# Reading an Interface Residue by Residue: A Minibinder Against a Wbl-Type Iron–Sulfur Protein

## The starting design and how it sits

The target is a 4Fe-4S Wbl-type domain-containing protein from *Micromonospora*, and the sequence used may be one domain of it. Wbl proteins are actinobacterial proteins that carry an iron–sulfur cluster held by cysteines. The binder is an 87-residue helical minibinder. Every structure and every outcome described here was computed, not measured in a laboratory.

Target sequence: MLPKFVGQPGQACADSDTRLFFLESTERAAKAICNTAPCRWRAECLQFVLQMTADRDRYGVWGGTTPEERRLLRRERATRRFARDAAQVARGAAQCVELWNQGWLIGDIAHHLGISYAEVYEAIDQAGVTYAMVTERNEQAQRNTDQAPTAQPQ

Starting binder sequence: NSIKSLKKLEKELDKLLEKYVEKALKSGKVDLDKFIKEAVKIAKKHGVKLSKKEIKYYKKAINAQEFKTLFMFAQYITQAFERKLNQ

In the starting model, the binder used helix 1, the end of helix 3 with the loop after it, and helix 4.

Helix 1 met a charged and aromatic stretch of the target. Binder Asp14 and Glu18 formed salt bridges with target Arg56 and Arg58, Leu17 lay against Arg56, and Val21 covered Tyr59. Further along, Ala24 and Leu25 rested on target Phe22.

Binder Tyr57 and Tyr58, on helix 3, covered the target's N-terminal segment around Leu2, Pro3 and Val6. Ile62 and the loop residues Asn63, Ala64 and Gln65 followed the target chain near Cys13 and Ala14.

Helix 4 supplied the broadest surface. Its Phe67, Lys68, Phe71 and Met72 met a largely hydrophobic area that included target Phe22, Phe48, Met52, Tyr59 and Trp62. Near the end of that helix, Gln75 and Thr78 hydrogen-bonded to target Arg56.

Each trial below was compared with the template, meaning the best design reached up to that point.

## 1. Aspartate in place of Gly28

Gly28 sat in the loop after helix 1, where it only grazed target Thr18 and Arg19. With aspartate there, the design was a poorer predicted binder, and the template stayed as it was.

The new side chain did form a salt bridge with target Arg19, as its negative charge would allow. The modelled pose shifted, however. Binder Leu17 lost its contact with Arg56, Glu18 its salt bridge with Arg58, and Tyr57 its hydrogen bond to the backbone of Pro3. Glu10 gained contact with Arg56, and Phe71 with Phe22. One new charge pair probably did not repay the contacts lost elsewhere.

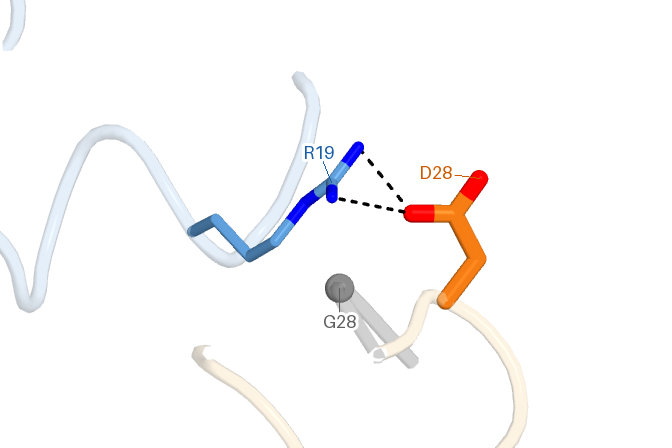
Aspartate (orange) in place of binder Gly28 (gray), with target Arg19 in blue. In every panel, a dashed line is a polar contact in that particular model; the text goes by what most predictions agree on, which may be fewer bonds.

## 2. Lysine in place of Leu25, with aspartate in place of Gln79

Leu25 lay on helix 1 against target Phe22, while Gln79, late in helix 4, had no steady contact with the target. The predicted effect of the two replacements together was positive, and the double variant became the template.

Lys25 still rested on Phe22, and Asp79, like the glutamine before it, touched nothing steadily. Elsewhere, binder Gln65 and Lys68 both gained contact with target Cys13. Lysine has a long hydrocarbon stretch below its charge, which may be why it could replace leucine beside an aromatic ring. The contacts do not show which replacement brought the gain, and neither was tried alone.

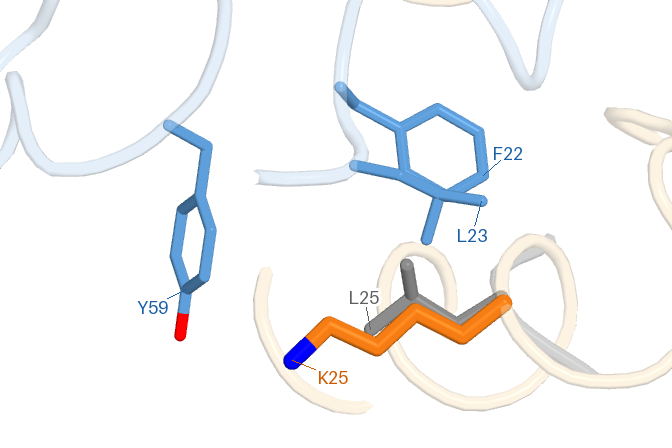
Lysine in place of binder Leu25, near target Phe22, Leu23 and Tyr59.

## 3. Lysine in place of Glu18

Glu18, on helix 1, made only light contact with target Arg58 and Tyr59 in the current template. Reversing its charge made no real difference to predicted binding, so the template was kept.

Lys18 touched Tyr59 lightly and no longer reached Arg58. Binder Lys68 lost its contact with Cys13. A positive charge near an arginine would ordinarily be unwelcome, but the contact here was slight to begin with, which may explain why so little changed.

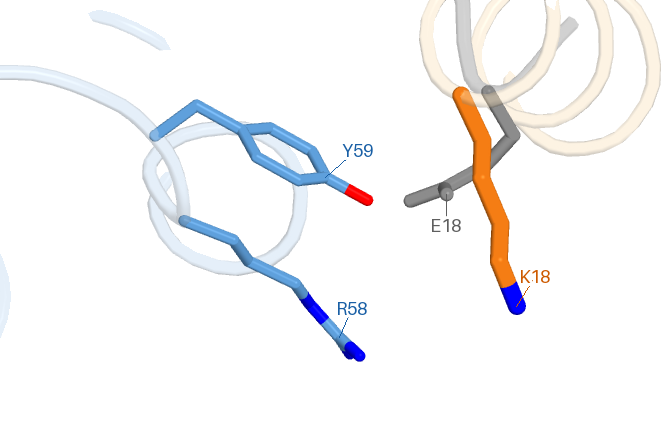
Lysine in place of binder Glu18, near target Arg58 and Tyr59.

## 4. Lysine in place of Phe71

Phe71 sat on helix 4 against target Met52, Tyr59 and Trp62. Replacing it with lysine gave a much poorer predicted binder, and the template did not change.

On paper, the lysine lost nothing. It touched the same three residues, and its side chain added a hydrogen bond to the backbone of Arg56 and a salt bridge with Asp57. Around it, binder Leu17 lost Arg56, Ile62 lost Ala14, and Gln65 lost its hydrogen bond to Gln11, while Glu10 gained Arg56 and Phe67 gained Trp62. The likeliest reason for the result is that this hydrophobic, aromatic patch suits a phenylalanine ring far better than a charged chain.

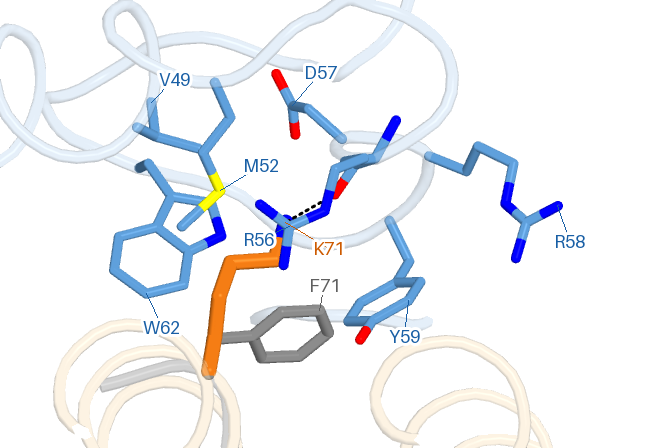
Lysine in place of binder Phe71, near target Val49, Met52, Arg56, Asp57, Arg58, Tyr59 and Trp62.

## 5. Methionine in place of Ile62

Ile62, near the end of helix 3, rested on target Ala14. Methionine made the design a poorer predicted binder, and the template stood.

Met62 had no steady contact with the target, and the pose shifted. Binder Tyr57 lost its hydrogen bond to the backbone of Pro3 and its contact with Val6, and Tyr58 lost Pro3. Lys25 gained contact with Leu23. Both side chains are hydrophobic, so polarity does not account for the difference. The change in shape, from branched to long and flexible, is a more plausible cause.

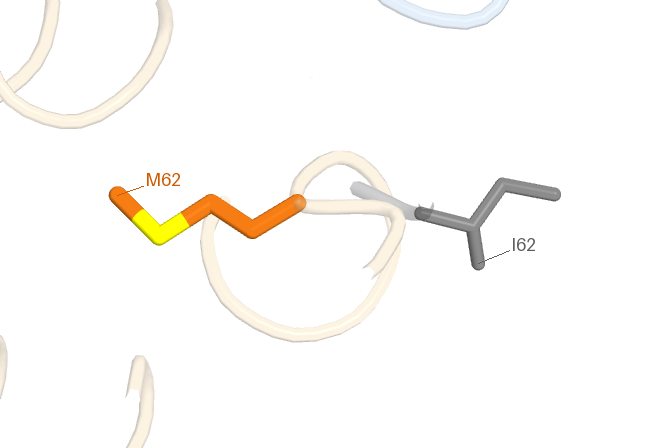
Methionine in place of binder Ile62, with no target residue close enough to be drawn.

## 6. Phenylalanine in place of Gln65

Gln65, in the loop before helix 4, hydrogen-bonded to target Gln11 and also touched Cys13 and Ala14. The predicted effect of phenylalanine was negative, and the template was retained.

Phe65 packed against target Phe5, Val6, Gln11 and Cys13, a wider hydrophobic contact than before. It gave up Ala14 and the hydrogen bond, which its side chain cannot make, and binder Lys68 lost Cys13. The lost polar interaction probably mattered more than the added hydrophobic contact.

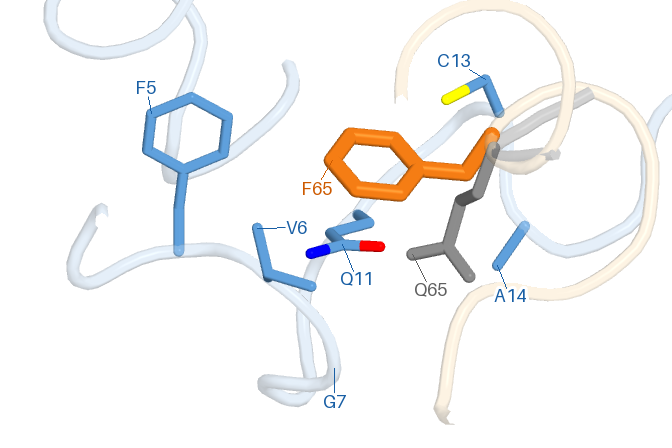
Phenylalanine in place of binder Gln65, near target Phe5, Val6, Gly7, Gln11, Cys13 and Ala14.

## 7. Histidine in place of Val30, with methionine in place of Asp79

Val30, in the loop after helix 1, brushed target Thr18, and Asp79 had no steady target contact. Together the two replacements gave a much poorer predicted binder, leaving the template unchanged.

Neither new side chain altered its own contacts: His30 still brushed Thr18, and Met79 still touched nothing steadily. The changes lay elsewhere. Binder Leu17 lost Arg56, and both Ala24 and Lys25 lost Phe22. Glu10 gained Arg56, Lys25 gained Leu23, and Phe71 gained Phe22. These shifts do not explain so large a drop, nor do they show which replacement was responsible.

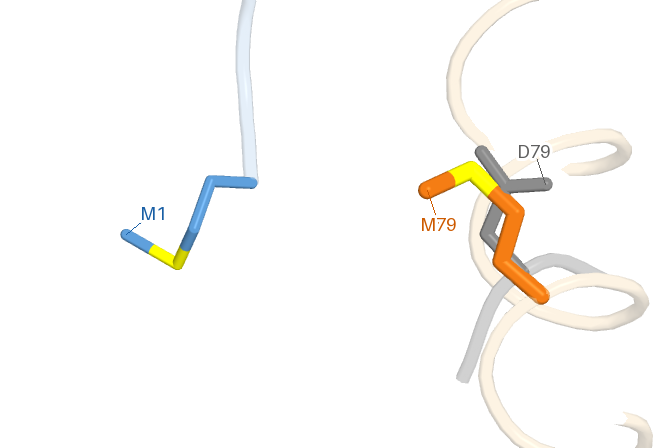
Methionine in place of binder Asp79, with target Met1 drawn.

## 8. Lysine in place of Val21

Val21, on helix 1, covered target Tyr59. With lysine in its place, the predicted effect was strongly negative, and the template was not replaced.

The variant could not be placed on the target with confidence, so there are no new contacts to interpret. A plausible reading is that the spot against Tyr59 favors a compact hydrophobic side chain over a long charged one.

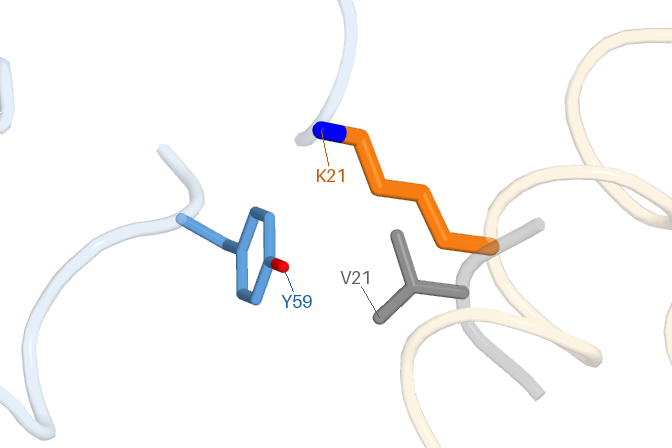
Lysine in place of binder Val21, near target Tyr59.

## 9. Tyrosine in place of Met72

Met72, on helix 4, packed against target Phe5, Val6, Phe48 and Trp62. Tyrosine made a better predicted binder, and this variant became the template.

Tyr72 kept Val6, Phe48 and Trp62, gave up Phe5, and gained Leu2 and Pro3. The backbones of binder Phe67 and Ala74 formed new hydrogen bonds to Thr18 and Arg56, and Lys25 gained Leu23. Against this, Tyr57 lost Val6 and its hydrogen bond to the backbone of Pro3, and Tyr58 lost Pro3. An aromatic ring probably suits this mixture of aromatic and aliphatic target residues better than methionine's flexible chain.

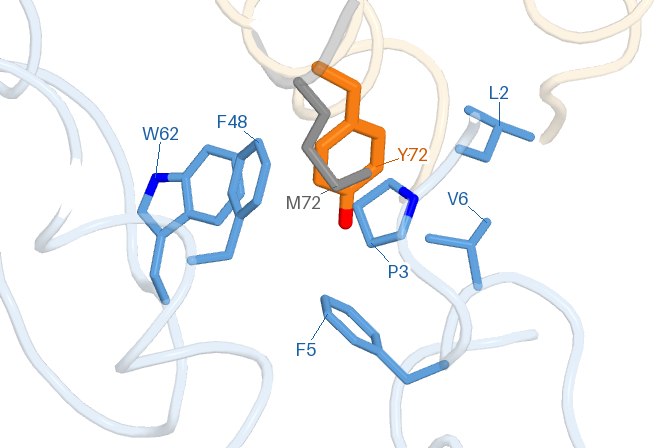
Tyrosine in place of binder Met72, near target Leu2, Pro3, Phe5, Val6, Phe48 and Trp62.

## 10. Aspartate in place of Thr78

Thr78, near the end of helix 4, hydrogen-bonded to target Arg56. The predicted effect of aspartate was positive, and the variant was carried forward as the template.

Asp78 formed a salt bridge with the same arginine. Binder Glu10 gained a hydrogen bond to Arg56 through its backbone, Ala74 lost its own, and Phe67 gained contact with Trp62. The simplest inference is that a negative charge answers Arg56 better than a neutral hydroxyl does.

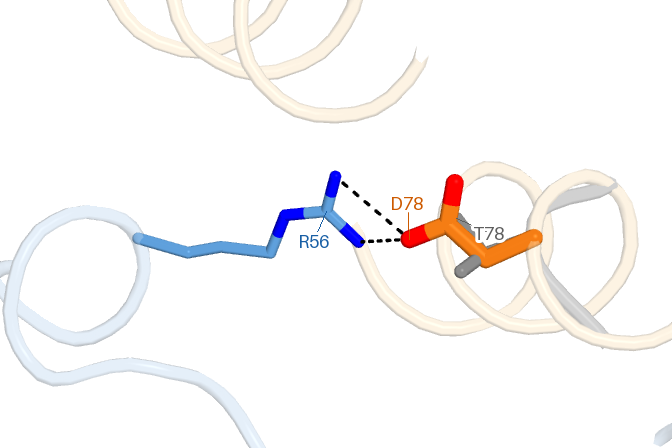
Aspartate in place of binder Thr78, near target Arg56.

## 11. Glutamine in place of Asn1

Asn1, at the start of the binder, had no steady contact with the target. Glutamine left predicted binding essentially unchanged, and the template remained.

Gln1 made no steady contact either, and the only other difference was that binder Ile62 lost Leu2. The two side chains are chemically alike and lie away from the interface, so a neutral result is unsurprising.

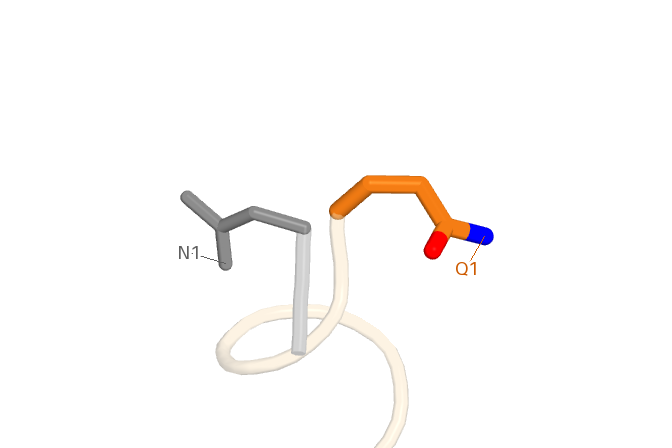
Glutamine in place of binder Asn1, with no target residue close enough to be drawn.

## 12. Alanine in place of Glu66

Glu66, at the beginning of helix 4, brushed target Thr18. Alanine was neither a clear gain nor a clear loss in predicted binding, so the template was kept.

Ala66 brushed Thr18 just as lightly. The glutamate's charge and length apparently contributed little here.

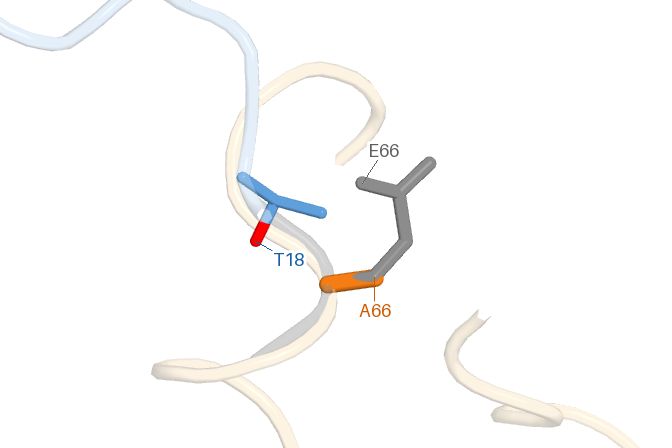
Alanine in place of binder Glu66, near target Thr18.

## 13. Tyrosine in place of Leu13, with arginine in place of Tyr58

Leu13, on helix 1, lightly touched target Arg56, and Tyr58, on helix 3, packed against Leu2. The pair of replacements made a much poorer predicted binder, and the template held.

Both new side chains gained local contact: Tyr13 packed against Arg56, and Arg58 of the binder covered Met1 as well as Leu2. But the pose shifted. Glu10 lost its backbone hydrogen bond to Arg56, Leu17 exchanged Arg56 for Tyr59, and Glu18 lost its salt bridge with the target's own Arg58. Phe67 gained Thr18, and Phe71 gained Phe22. The disturbed helix 1 contacts may underlie the drop, though the blame cannot be divided between the two replacements.

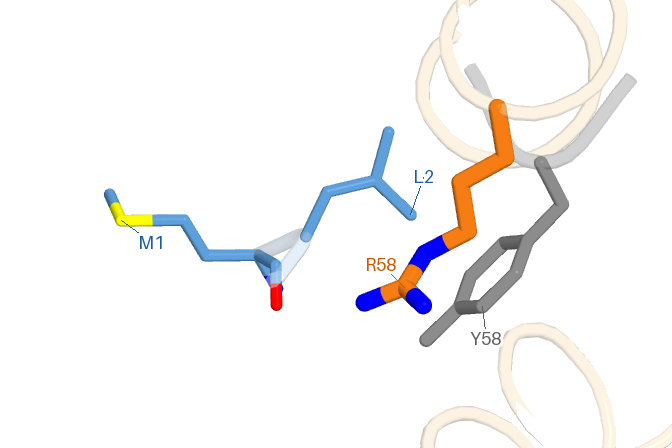
Arginine in place of binder Tyr58, near target Met1 and Leu2.

## 14. Glutamine in place of Leu13

Here Leu13 was replaced alone. Glutamine gave a poorer predicted binder, and the template was unchanged.

Gln13 touched Arg56 as lightly as leucine had. Elsewhere, binder Glu10 lost its backbone hydrogen bond to Arg56, Val30 lost Phe22, and Lys68 lost Phe21. The direct contact does not explain the result; exchanging a hydrophobic side chain for a polar one may have disturbed helix 1 itself.

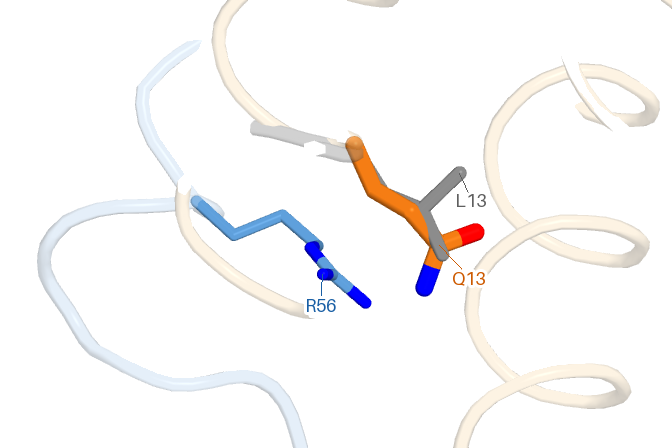
Glutamine in place of binder Leu13, near target Arg56.

## 15. Tyrosine in place of Phe67

Phe67, on helix 4, packed against target Phe21, Phe22, Tyr59, Gly60 and Trp62, and its backbone hydrogen-bonded to Thr18. Tyrosine made the design a poorer predicted binder, and the template was kept.

The backbone hydrogen bond survived, but Tyr67 packed only on Thr18 and Phe22. Glu10, Val30 and Lys68 of the binder lost the same contacts as in the previous trial. The two side chains differ by a single hydroxyl, so this hydrophobic pocket probably has little room or use for a polar group.

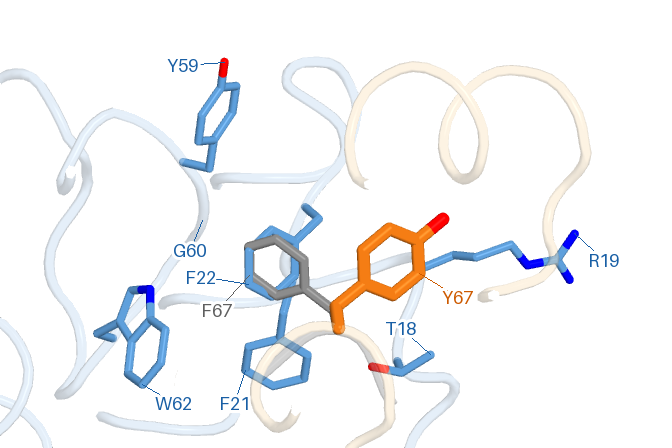
Tyrosine in place of binder Phe67, near target Thr18, Arg19, Phe21, Phe22, Tyr59, Gly60 and Trp62.

## The best design

The best design was the template reached in trial 10. It carried four replacements: Lys25, Tyr72, Asp78 and Asp79. It was a far better predicted binder than the starting design, and its modelled interface was confident.

Best binder sequence: NSIKSLKKLEKELDKLLEKYVEKAKKSGKVDLDKFIKEAVKIAKKHGVKLSKKEIKYYKKAINAQEFKTLFYFAQYIDDAFERKLNQ

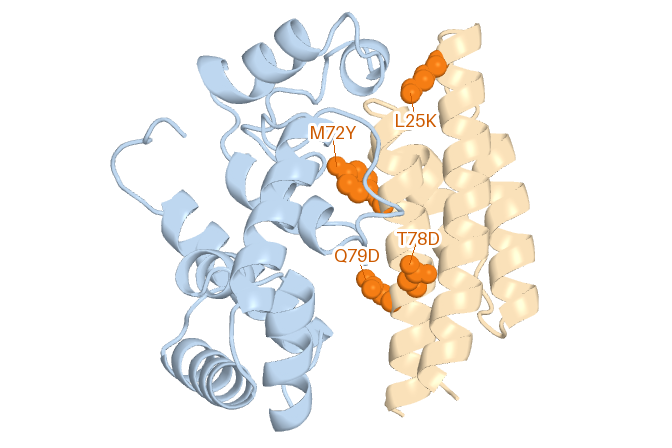
The whole complex, target in pale blue and binder in pale orange, with the side chains that differ from the starting design as orange spheres.

## What this target wants from a binder

The predictions favor an aromatic face on helix 4. Position 67 favors phenylalanine over tyrosine, position 71 strongly favors phenylalanine over lysine, and position 72 favors tyrosine over methionine. Together these side chains cover target Phe22, Phe48, Met52, Tyr59 and Trp62. Aromatic character alone is not enough, since one added hydroxyl at position 67 was unfavorable.

Target Arg56 calls for negative charge, and aspartate at position 78 was preferred to threonine. Asp14 also pairs with this arginine in the model, but it was never varied. Glu18, facing target Arg58, tolerated a reversal of charge, so not every modelled salt bridge deserves equal weight.

On helix 1, the predictions favor valine over lysine at position 21, against Tyr59, and leucine over glutamine at position 13. Near the target's N-terminal segment and Cys13, they favor isoleucine at position 62 and a hydrogen-bonding glutamine at position 65. Lysine at 25 and aspartate at 79 were favorable as a pair, with their separate shares unknown. Positions 1 and 66 appear tolerant.

The predictions advise against charge in the hydrophobic patch around Phe71, and against judging a replacement by its own new contacts alone. Aspartate at 28 and lysine at 71 each gained a salt bridge, yet both were predicted to weaken binding.